Interviewer: The target is a bacterial antibiotic biosynthesis monooxygenase: MERREFLAALGTAAAVSSTSQVFAQTGGGSHQKVNVALFVRLEAKPGKEADVAEFLKGGLPLAEAEPATIAWFGVRLGPSTFAIFDAFPDEAGRQAHLAGKVAAVLMAKAGDLLAEPPSIQKADVLASKLPG

The starting binder is a nanobody: EVQLVESGGGVVQPGRSLRLSCAASGFEFSFYRMSWVRQAPGKGLEWIGDIFHDAFIKYNPSLKSLVTISRDDSTNTLYLQMNSLRAEDTAIYYCAKRGIVDDSGFDLWGKGTLVTVSS

Co-folded model of the target and the binder:
């Protein structure tokens, strides 16, 4: 497809976007839907990178024990940079997680493991796809 | 009981030093960023600095050369050392607890301790 044909197709697709009612339909499950999330960034101290990785792996059983933690991901973004992304149905679920054991163990170990305080950001979930 | 209690305020002469303490109880002190904030007569709140861990201290840049924040997690105590005090440092000094998320603001405050710098 040449660039001009592609741009014209986008214009036609924009005009056809009046049928975007199909796209606006969330794949929404019922009680599996997530509406709020946390994004947590963790910067490891030099020499503590493996310990942070093990900490994140050890967090999985604690997160699995939380009924309102619908999705939870411990991830490595770079040599010393890690993150947690997790998602909840509502604010009550997010608050239960923040008061839960994952958060408690993180805060207890932060001074020993991290080069800086954890960055913990609240987020609204605009769109999600979760397994059924 | 969850509380913060400041002490060490009083009347001091310009040029002198003063150390304030804040005793925390009823929560896991070591988990939280702690802050010093002051309010001069007729003015709004002025942030002095935050401390999460001994290695993680941030200061208001305009006050950085005048103050030192420290904490002792074994005694649940937050400290503010102030040096070379000036009349403009007259204020009520509060310790406050930050929430666990970024930008949470202050979810627990002490009653404050008055520092008056007067010749």
């Amino acid at each position: 497809m040449e660039r001009r044909e592609f741009l014209a197709a986008l214009g036609t697709a924009a005009a056809v976007s009046s049928t975007s009612q199909v796209f606006a339909q969330t794949g929404g499950g019922s009680h599996q839907k997530v509406n709020v999330a946390l994004f947590v960034r963790l910067e490891a101290k030099p020499g503590k990178e493996a310990d942070v990785a093990e900490f994140l792996k050890g967090g999985l059983p604690l997160a699995e024990a939380e009924p309102a933690t619908i999705a939870w991901f411990g991830v490595r973004l770079g040599p010393s940079t890690f993150a947690i992304f997790d998602a909840f149905p509502d604010e009550a679920g997010r608050q239960a997680h923040l008061a839960g054991k994952v958060a408690a163990v993180l805060m207890a170990k932060a001074g020993d493991l991290l080069a800086e305080p954890p960055s913990i950001q609240k987020a609204d979930v605009l769109a999600s796809k979760l397994p059924g | 009981e969850v509380q913060l209690v400041e002490s060490g305020g009083g009347v001091v002469q310009p040029g002198r030093s003063l150390r304030l303490s804040c005793a925390a109880s009823g929560f896991e002190f070591s988990f939280y960023r702690m802050s010093w904030v002051r309010q001069a007569p007729g003015k709004g709140l002025e942030w002095i600095g935050d401390i999460f861990h001994d290695a993680f201290i941030k200061y208001n840049p305009s006050l950085k050369s005048l103050v030192t924040i420290s904490r002792d997690d074994s005694t649940n105590t937050l400290y503010l050392q102030m040096n070379s005090l000036r009349a403009e440092d007259t204020a009520i000094y509060y310790c406050a607890k930050r929430g666990i998320v970024d930008d949470s603001g202050f979810d627990l405050w002490g009653k404050g301790t008055l520092v008056t710098v007067s010749s």

Where do they meet?

Designer: Numbering each chain sequentially, the binder's Phe31 (CDR1), Phe52 (CDR2) and Ile100 (CDR3) gather around Met107 on a target helix. Binder Phe56 lies on the following loop, and Val101 and Asp102 run along the target strand around Ile120. All structures and binding effects here are computed predictions, not experimental findings.

Interviewer: The first design is F31L+V101I. Phe31 touches target Ala104 and Met107, and Val101 touches target Ile120 and Lys122. Does binding survive intact?

Designer: No, it is predicted to weaken, so the start remains the running best. No reliable pose emerges, and neither substitution can be blamed alone.

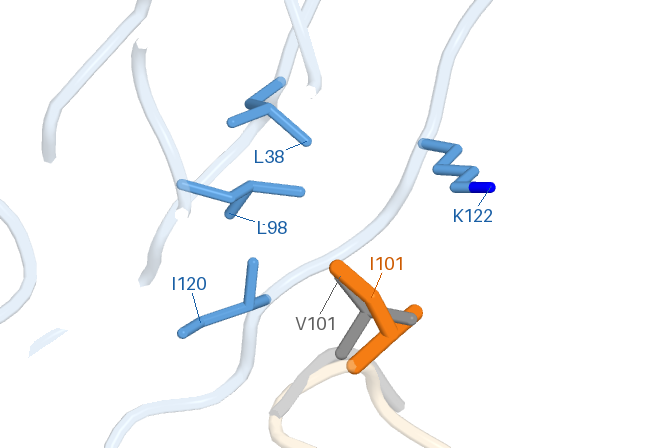
V101I beside target Leu38, Leu98, Ile120 and Lys122, with the old side chain gray, the new one orange and target residues blue. These views use one predicted model apiece and draw its polar contacts as dashes; the description keeps to bonds found in a majority of the models.

Interviewer: H53T changes a CDR2 histidine resting on target Gly111. Beneficial, detrimental or neutral?

Designer: Detrimental, by prediction. The pose is uncertain, but threonine may be too short to reach the helix where the ring does.

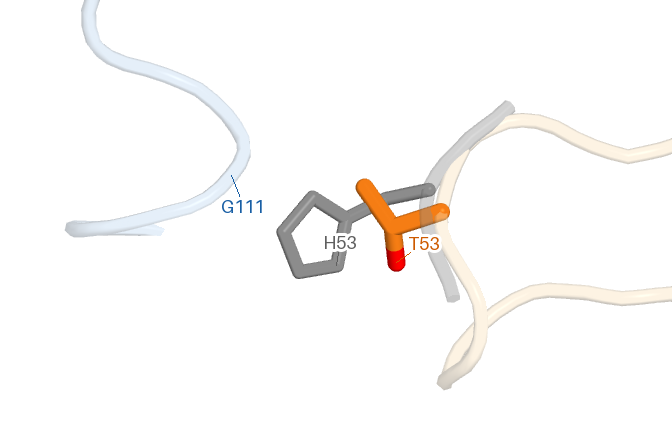
H53T laid onto the earlier pose, beside target Gly111.

Interviewer: Ile100 leans on target Met107. Does I100E tighten or loosen the modelled complex?

Designer: It loosens it greatly, leaving no dependable pose. Burying a charge against methionine is probably costly.

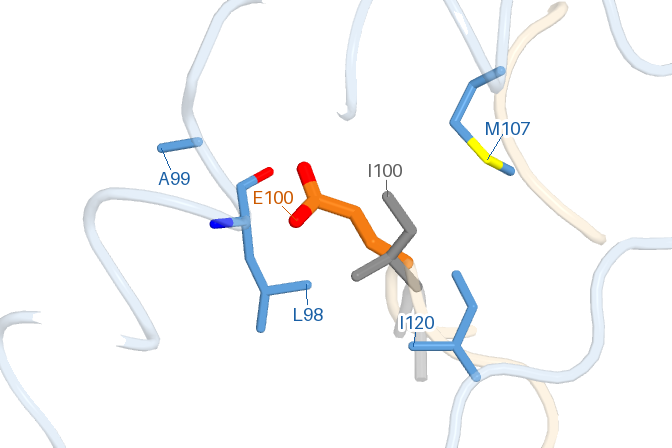
I100E laid onto the earlier pose, near target Leu98 and Met107.

Interviewer: F31I+V101T returns to the residues on target Ala104 and Met107, and on Ile120 and Lys122. Stronger binder, weaker binder or no change?

Designer: A stronger predicted binder, and the new running best. Both positions keep their partners, and Thr101 adds target Leu98. That extra packing may help, though the credit belongs to the pair.

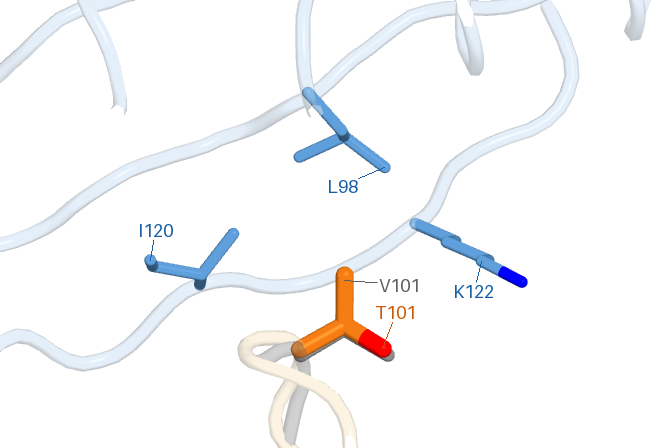
V101T with target Leu98, Ile120 and Lys122.

Interviewer: In that design Ile100 touches target Leu98 and Met107. Is I100F a good or bad idea?

Designer: Good: predicted affinity rises, and it is carried forward. Phe100 meets target Ala103 and Met107, while binder Ile31 gains target Ala108. The broad ring probably covers this nonpolar helix face better, and aromatic rings pair well with methionine.

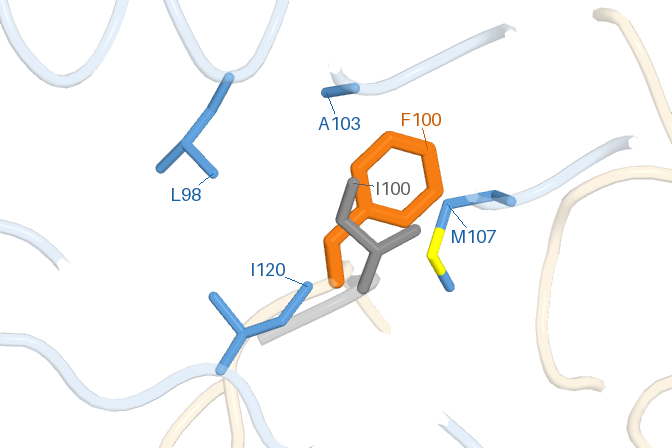
I100F near target Ala103 and Met107, with the old binder laid onto the new pose.

Interviewer: D50L+F106I changes a CDR2 and a CDR3 residue, neither in lasting contact with the target. Does binding survive?

Designer: No, predicted binding falls sharply, with no trustworthy pose. The contacts don't explain it.

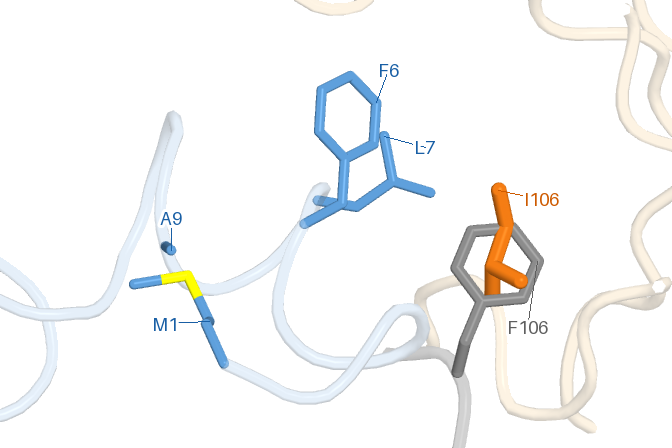
F106I near target Phe6 and Leu7.

Interviewer: Phe56, in CDR2, covers target Gly111, Ala115, Glu116 and Pro117. Which label fits F56S?

Designer: Strongly detrimental in the model. No clear pose forms, probably because little, polar serine cannot replace a ring spread across that loop.

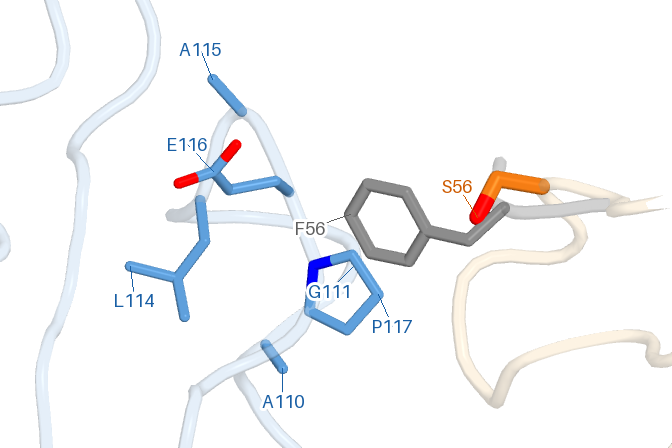
F56S laid onto the earlier pose, by target Ala115, Glu116 and Pro117.

Interviewer: Phe52 sits against target Met107, Ala110 and Pro117, while CDR3's Gly105 has no regular partner. Does F52L+G105Y tighten or loosen things?

Designer: The modelled complex loosens greatly, and its pose is unresolved. The lost ring, the added bulk or both could be responsible.

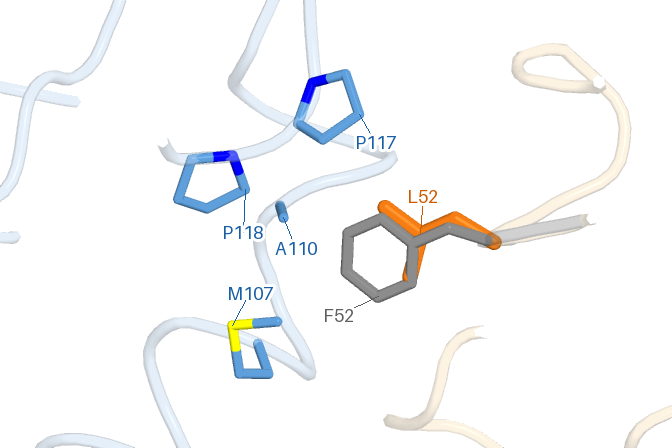
F52L laid onto the earlier pose, by target Met107, Ala110 and Pro117.

Interviewer: Asp102 hydrogen-bonds to target Ser119 and the Ile120 backbone, and binder Phe106 has no stable contact. Is D102V+F106M stronger, weaker or unchanged?

Designer: Much weaker, by prediction, and the pose shifts. Val102 touches target Ser119 and Gln121 and keeps the backbone pairing with Ile120, but the side-chain hydrogen bonds vanish. That likely hurts, though binder Met106, still without a partner, may contribute.

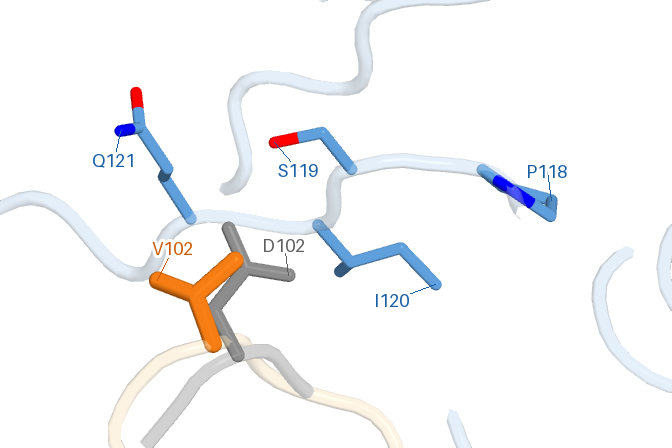
D102V along target Ser119, Ile120 and Gln121.

Interviewer: Asp54, in CDR2, makes no persistent target contact. Is D54G a good or bad idea?

Designer: Good: computed affinity rises, making this the running best. Gly54 has no partner either, so contacts offer no explanation. Glycine may let the loop turn more comfortably.

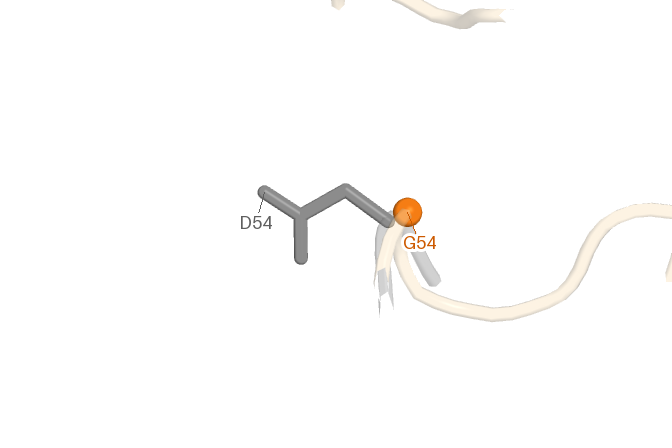
D54G, with no target residue close enough to draw.

Interviewer: Gly105 now grazes target Gly11, Thr12 and Ala13. Does binding come through G105I intact?

Designer: No, it is predicted to weaken severely. The pose is uncertain, but a branched side chain may crowd that target loop or strain CDR3.

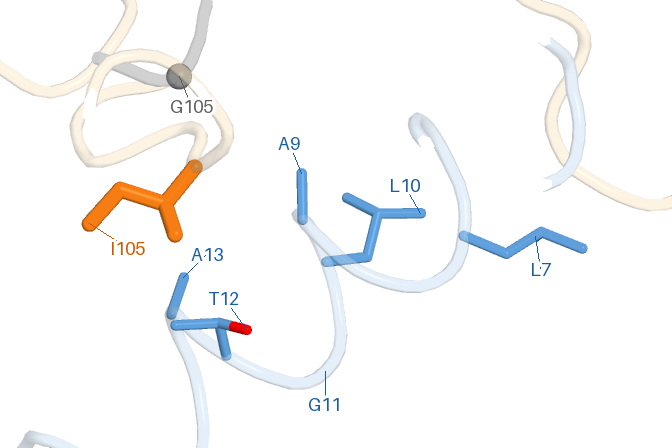
G105I near target Gly11, Thr12 and Ala13.

Interviewer: F100K replaces the ring on target Ala103 and Met107. Beneficial, detrimental or neutral?

Designer: Highly detrimental in the prediction. Lys100 touches target Leu98 and Met107 and hydrogen-bonds to the Leu98 backbone. Binder Phe56 gains target Ala110, while binder Phe106 loses target Leu10. As with glutamate, burying a charge seems expensive, even with a new hydrogen bond.

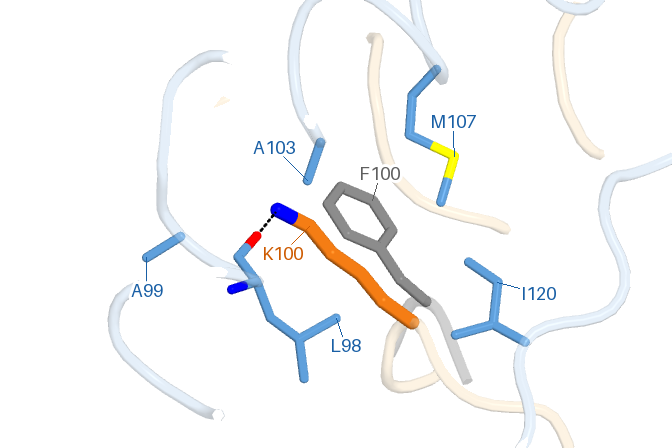
F100K among target Leu98, Ala103 and Met107.

Interviewer: Phe56 still spans target Gly111 and Ala115 through Pro117. Does F56L tighten or loosen the modelled complex?

Designer: It loosens it markedly. Leu56 reaches only target Glu116 and Pro117, the pose shifts, and binder Val37, Leu45 and Phe106 lose target Phe6. Taken with serine, this suggests the ring's breadth matters beyond being hydrophobic.

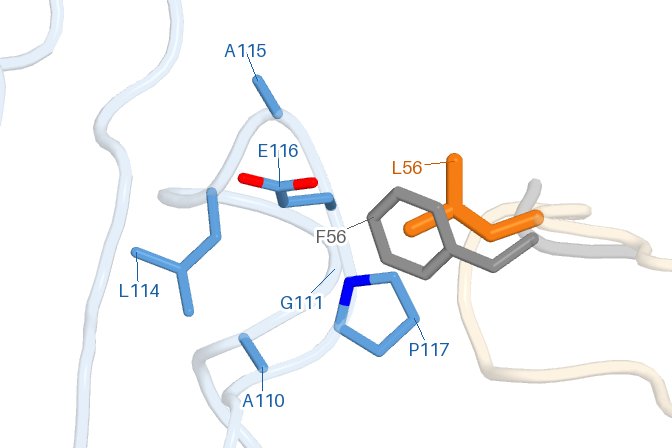
F56L beside target Gly111, Glu116 and Pro117.

Interviewer: In the running best, Phe106 contacts target Phe6 and Leu10. Where does F106L fall: stronger, weaker or no change?

Designer: Essentially no predicted change, so the running best stands. The pose shifts, Leu106 has no settled contact, and binder Val37 and Leu45 leave target Phe6. That patch apparently contributes little.

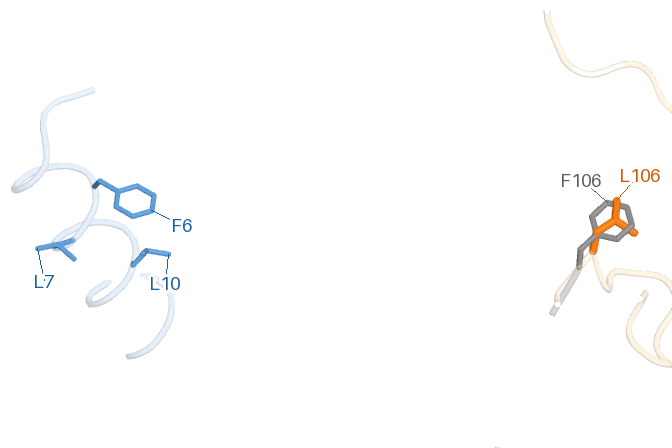
F106L near target Phe6, Leu7 and Leu10.

Interviewer: Asp103, in CDR3, only brushes target Lys122. Is D103Y a good or bad idea?

Designer: Bad: predicted binding drops steeply, with no reliable pose. Aspartate may attract the lysine without much direct contact, or tyrosine may not fit.

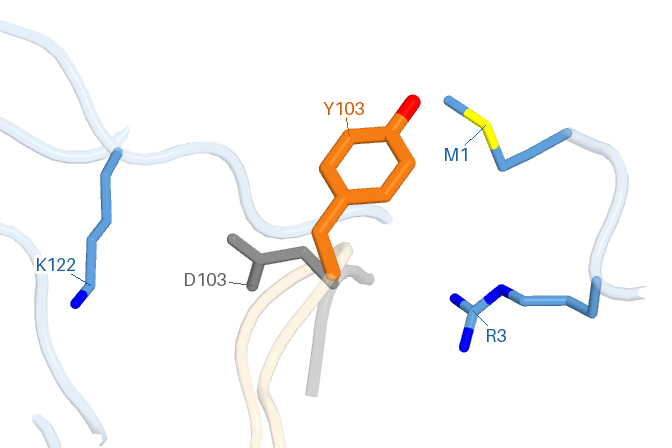
D103Y near target Met1, Arg3 and Lys122.

Interviewer: G105K revisits the glycine skimming target Gly11 through Ala13. Does binding survive?

Designer: No, it weakens greatly in the model, and no pose is convincing. Since lysine and isoleucine both fare badly, space or backbone shape probably matters more than polarity.

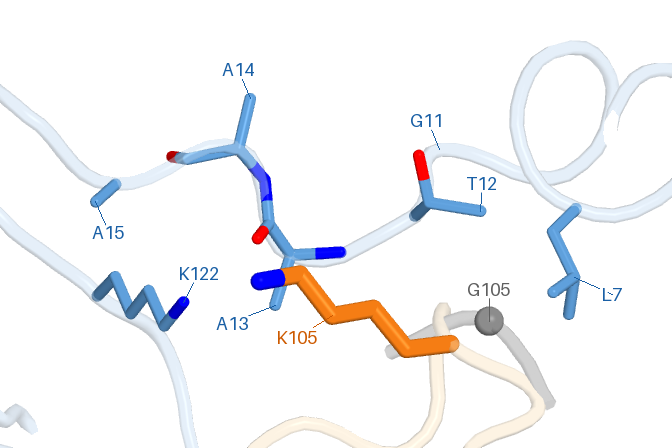
G105K laid onto the earlier pose, near target Gly11, Thr12 and Ala13.

Interviewer: Thr101 nestles among target Leu98, Ile120 and Lys122. How would you label T101Q?

Designer: Very detrimental, by prediction. There is no dependable pose to inspect, but glutamine may be too long for a spot that accommodates valine and threonine.

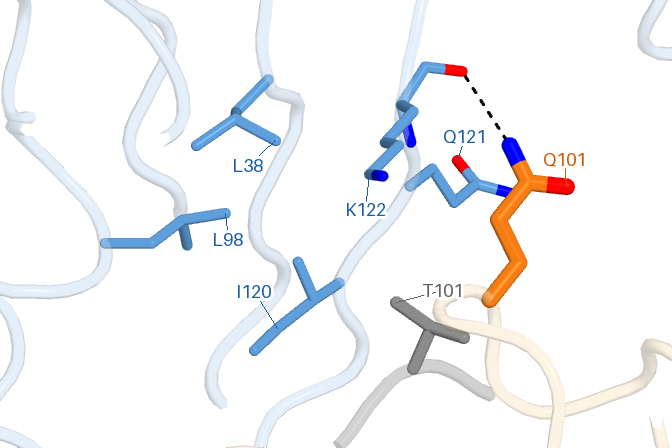
T101Q among target Leu98, Ile120 and Lys122.

Interviewer: Asp102 bonds to target Ser119 and Ile120, and Gly105 lightly touches target Gly11 through Ala13. Does D102S+G105A tighten or loosen the complex?

Designer: It loosens the modelled complex. Ser102 keeps the hydrogen bonds to target Ile120 but loses Ser119. Ala105 has no lasting contact, and binder Phe106 loses target Leu10. Either substitution could account for the decline.

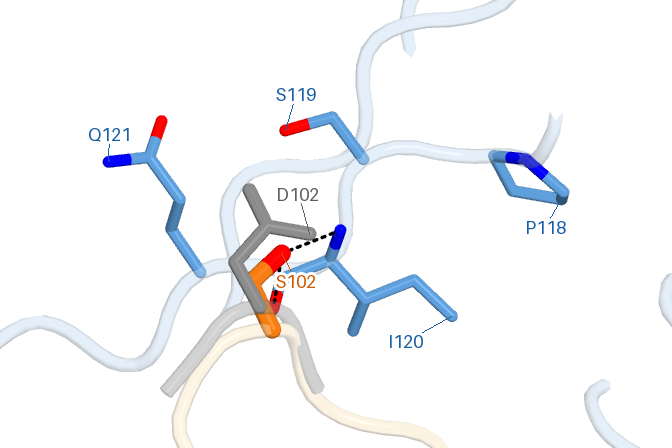
D102S along target Ser119 and Ile120.

Interviewer: Which design comes out best overall?

Designer: The one carrying F31I+D54G+I100F+V101T: EVQLVESGGGVVQPGRSLRLSCAASGFEFSIYRMSWVRQAPGKGLEWIGDIFHGAFIKYNPSLKSLVTISRDDSTNTLYLQMNSLRAEDTAIYYCAKRGFTDDSGFDLWGKGTLVTVSS

It is predicted to bind far better than the start, with moderate confidence in the interface.

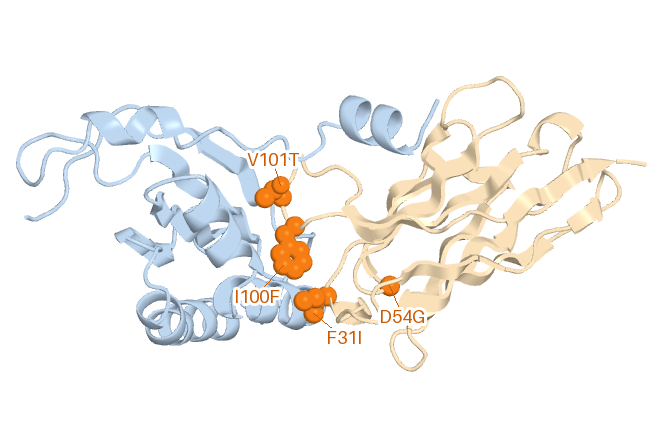
The final complex, with the target pale blue, the binder pale orange and side chains that differ from the start as orange spheres.

Interviewer: So what does this target want from a binder?

Designer: The predictions favor nonpolar cover around target Met107, supplied by binder Ile31, Phe52 and Phe100, though only position 100 is varied alone. They favor a broad ring at binder position 56 over the target loop. They also prefer histidine to threonine at binder position 53, where it ends up hydrogen-bonded to the backbone of target Met107.

Along the target strand, they favor a compact residue such as threonine at binder position 101, aspartate at 103, and probably aspartate at 102 for its hydrogen bonds. Glycine suits binder positions 54 and 105, while 106 tolerates leucine. The things to avoid are charge at 100, a smaller side chain at 56, a long one at 101, and bulk at 103 or 105.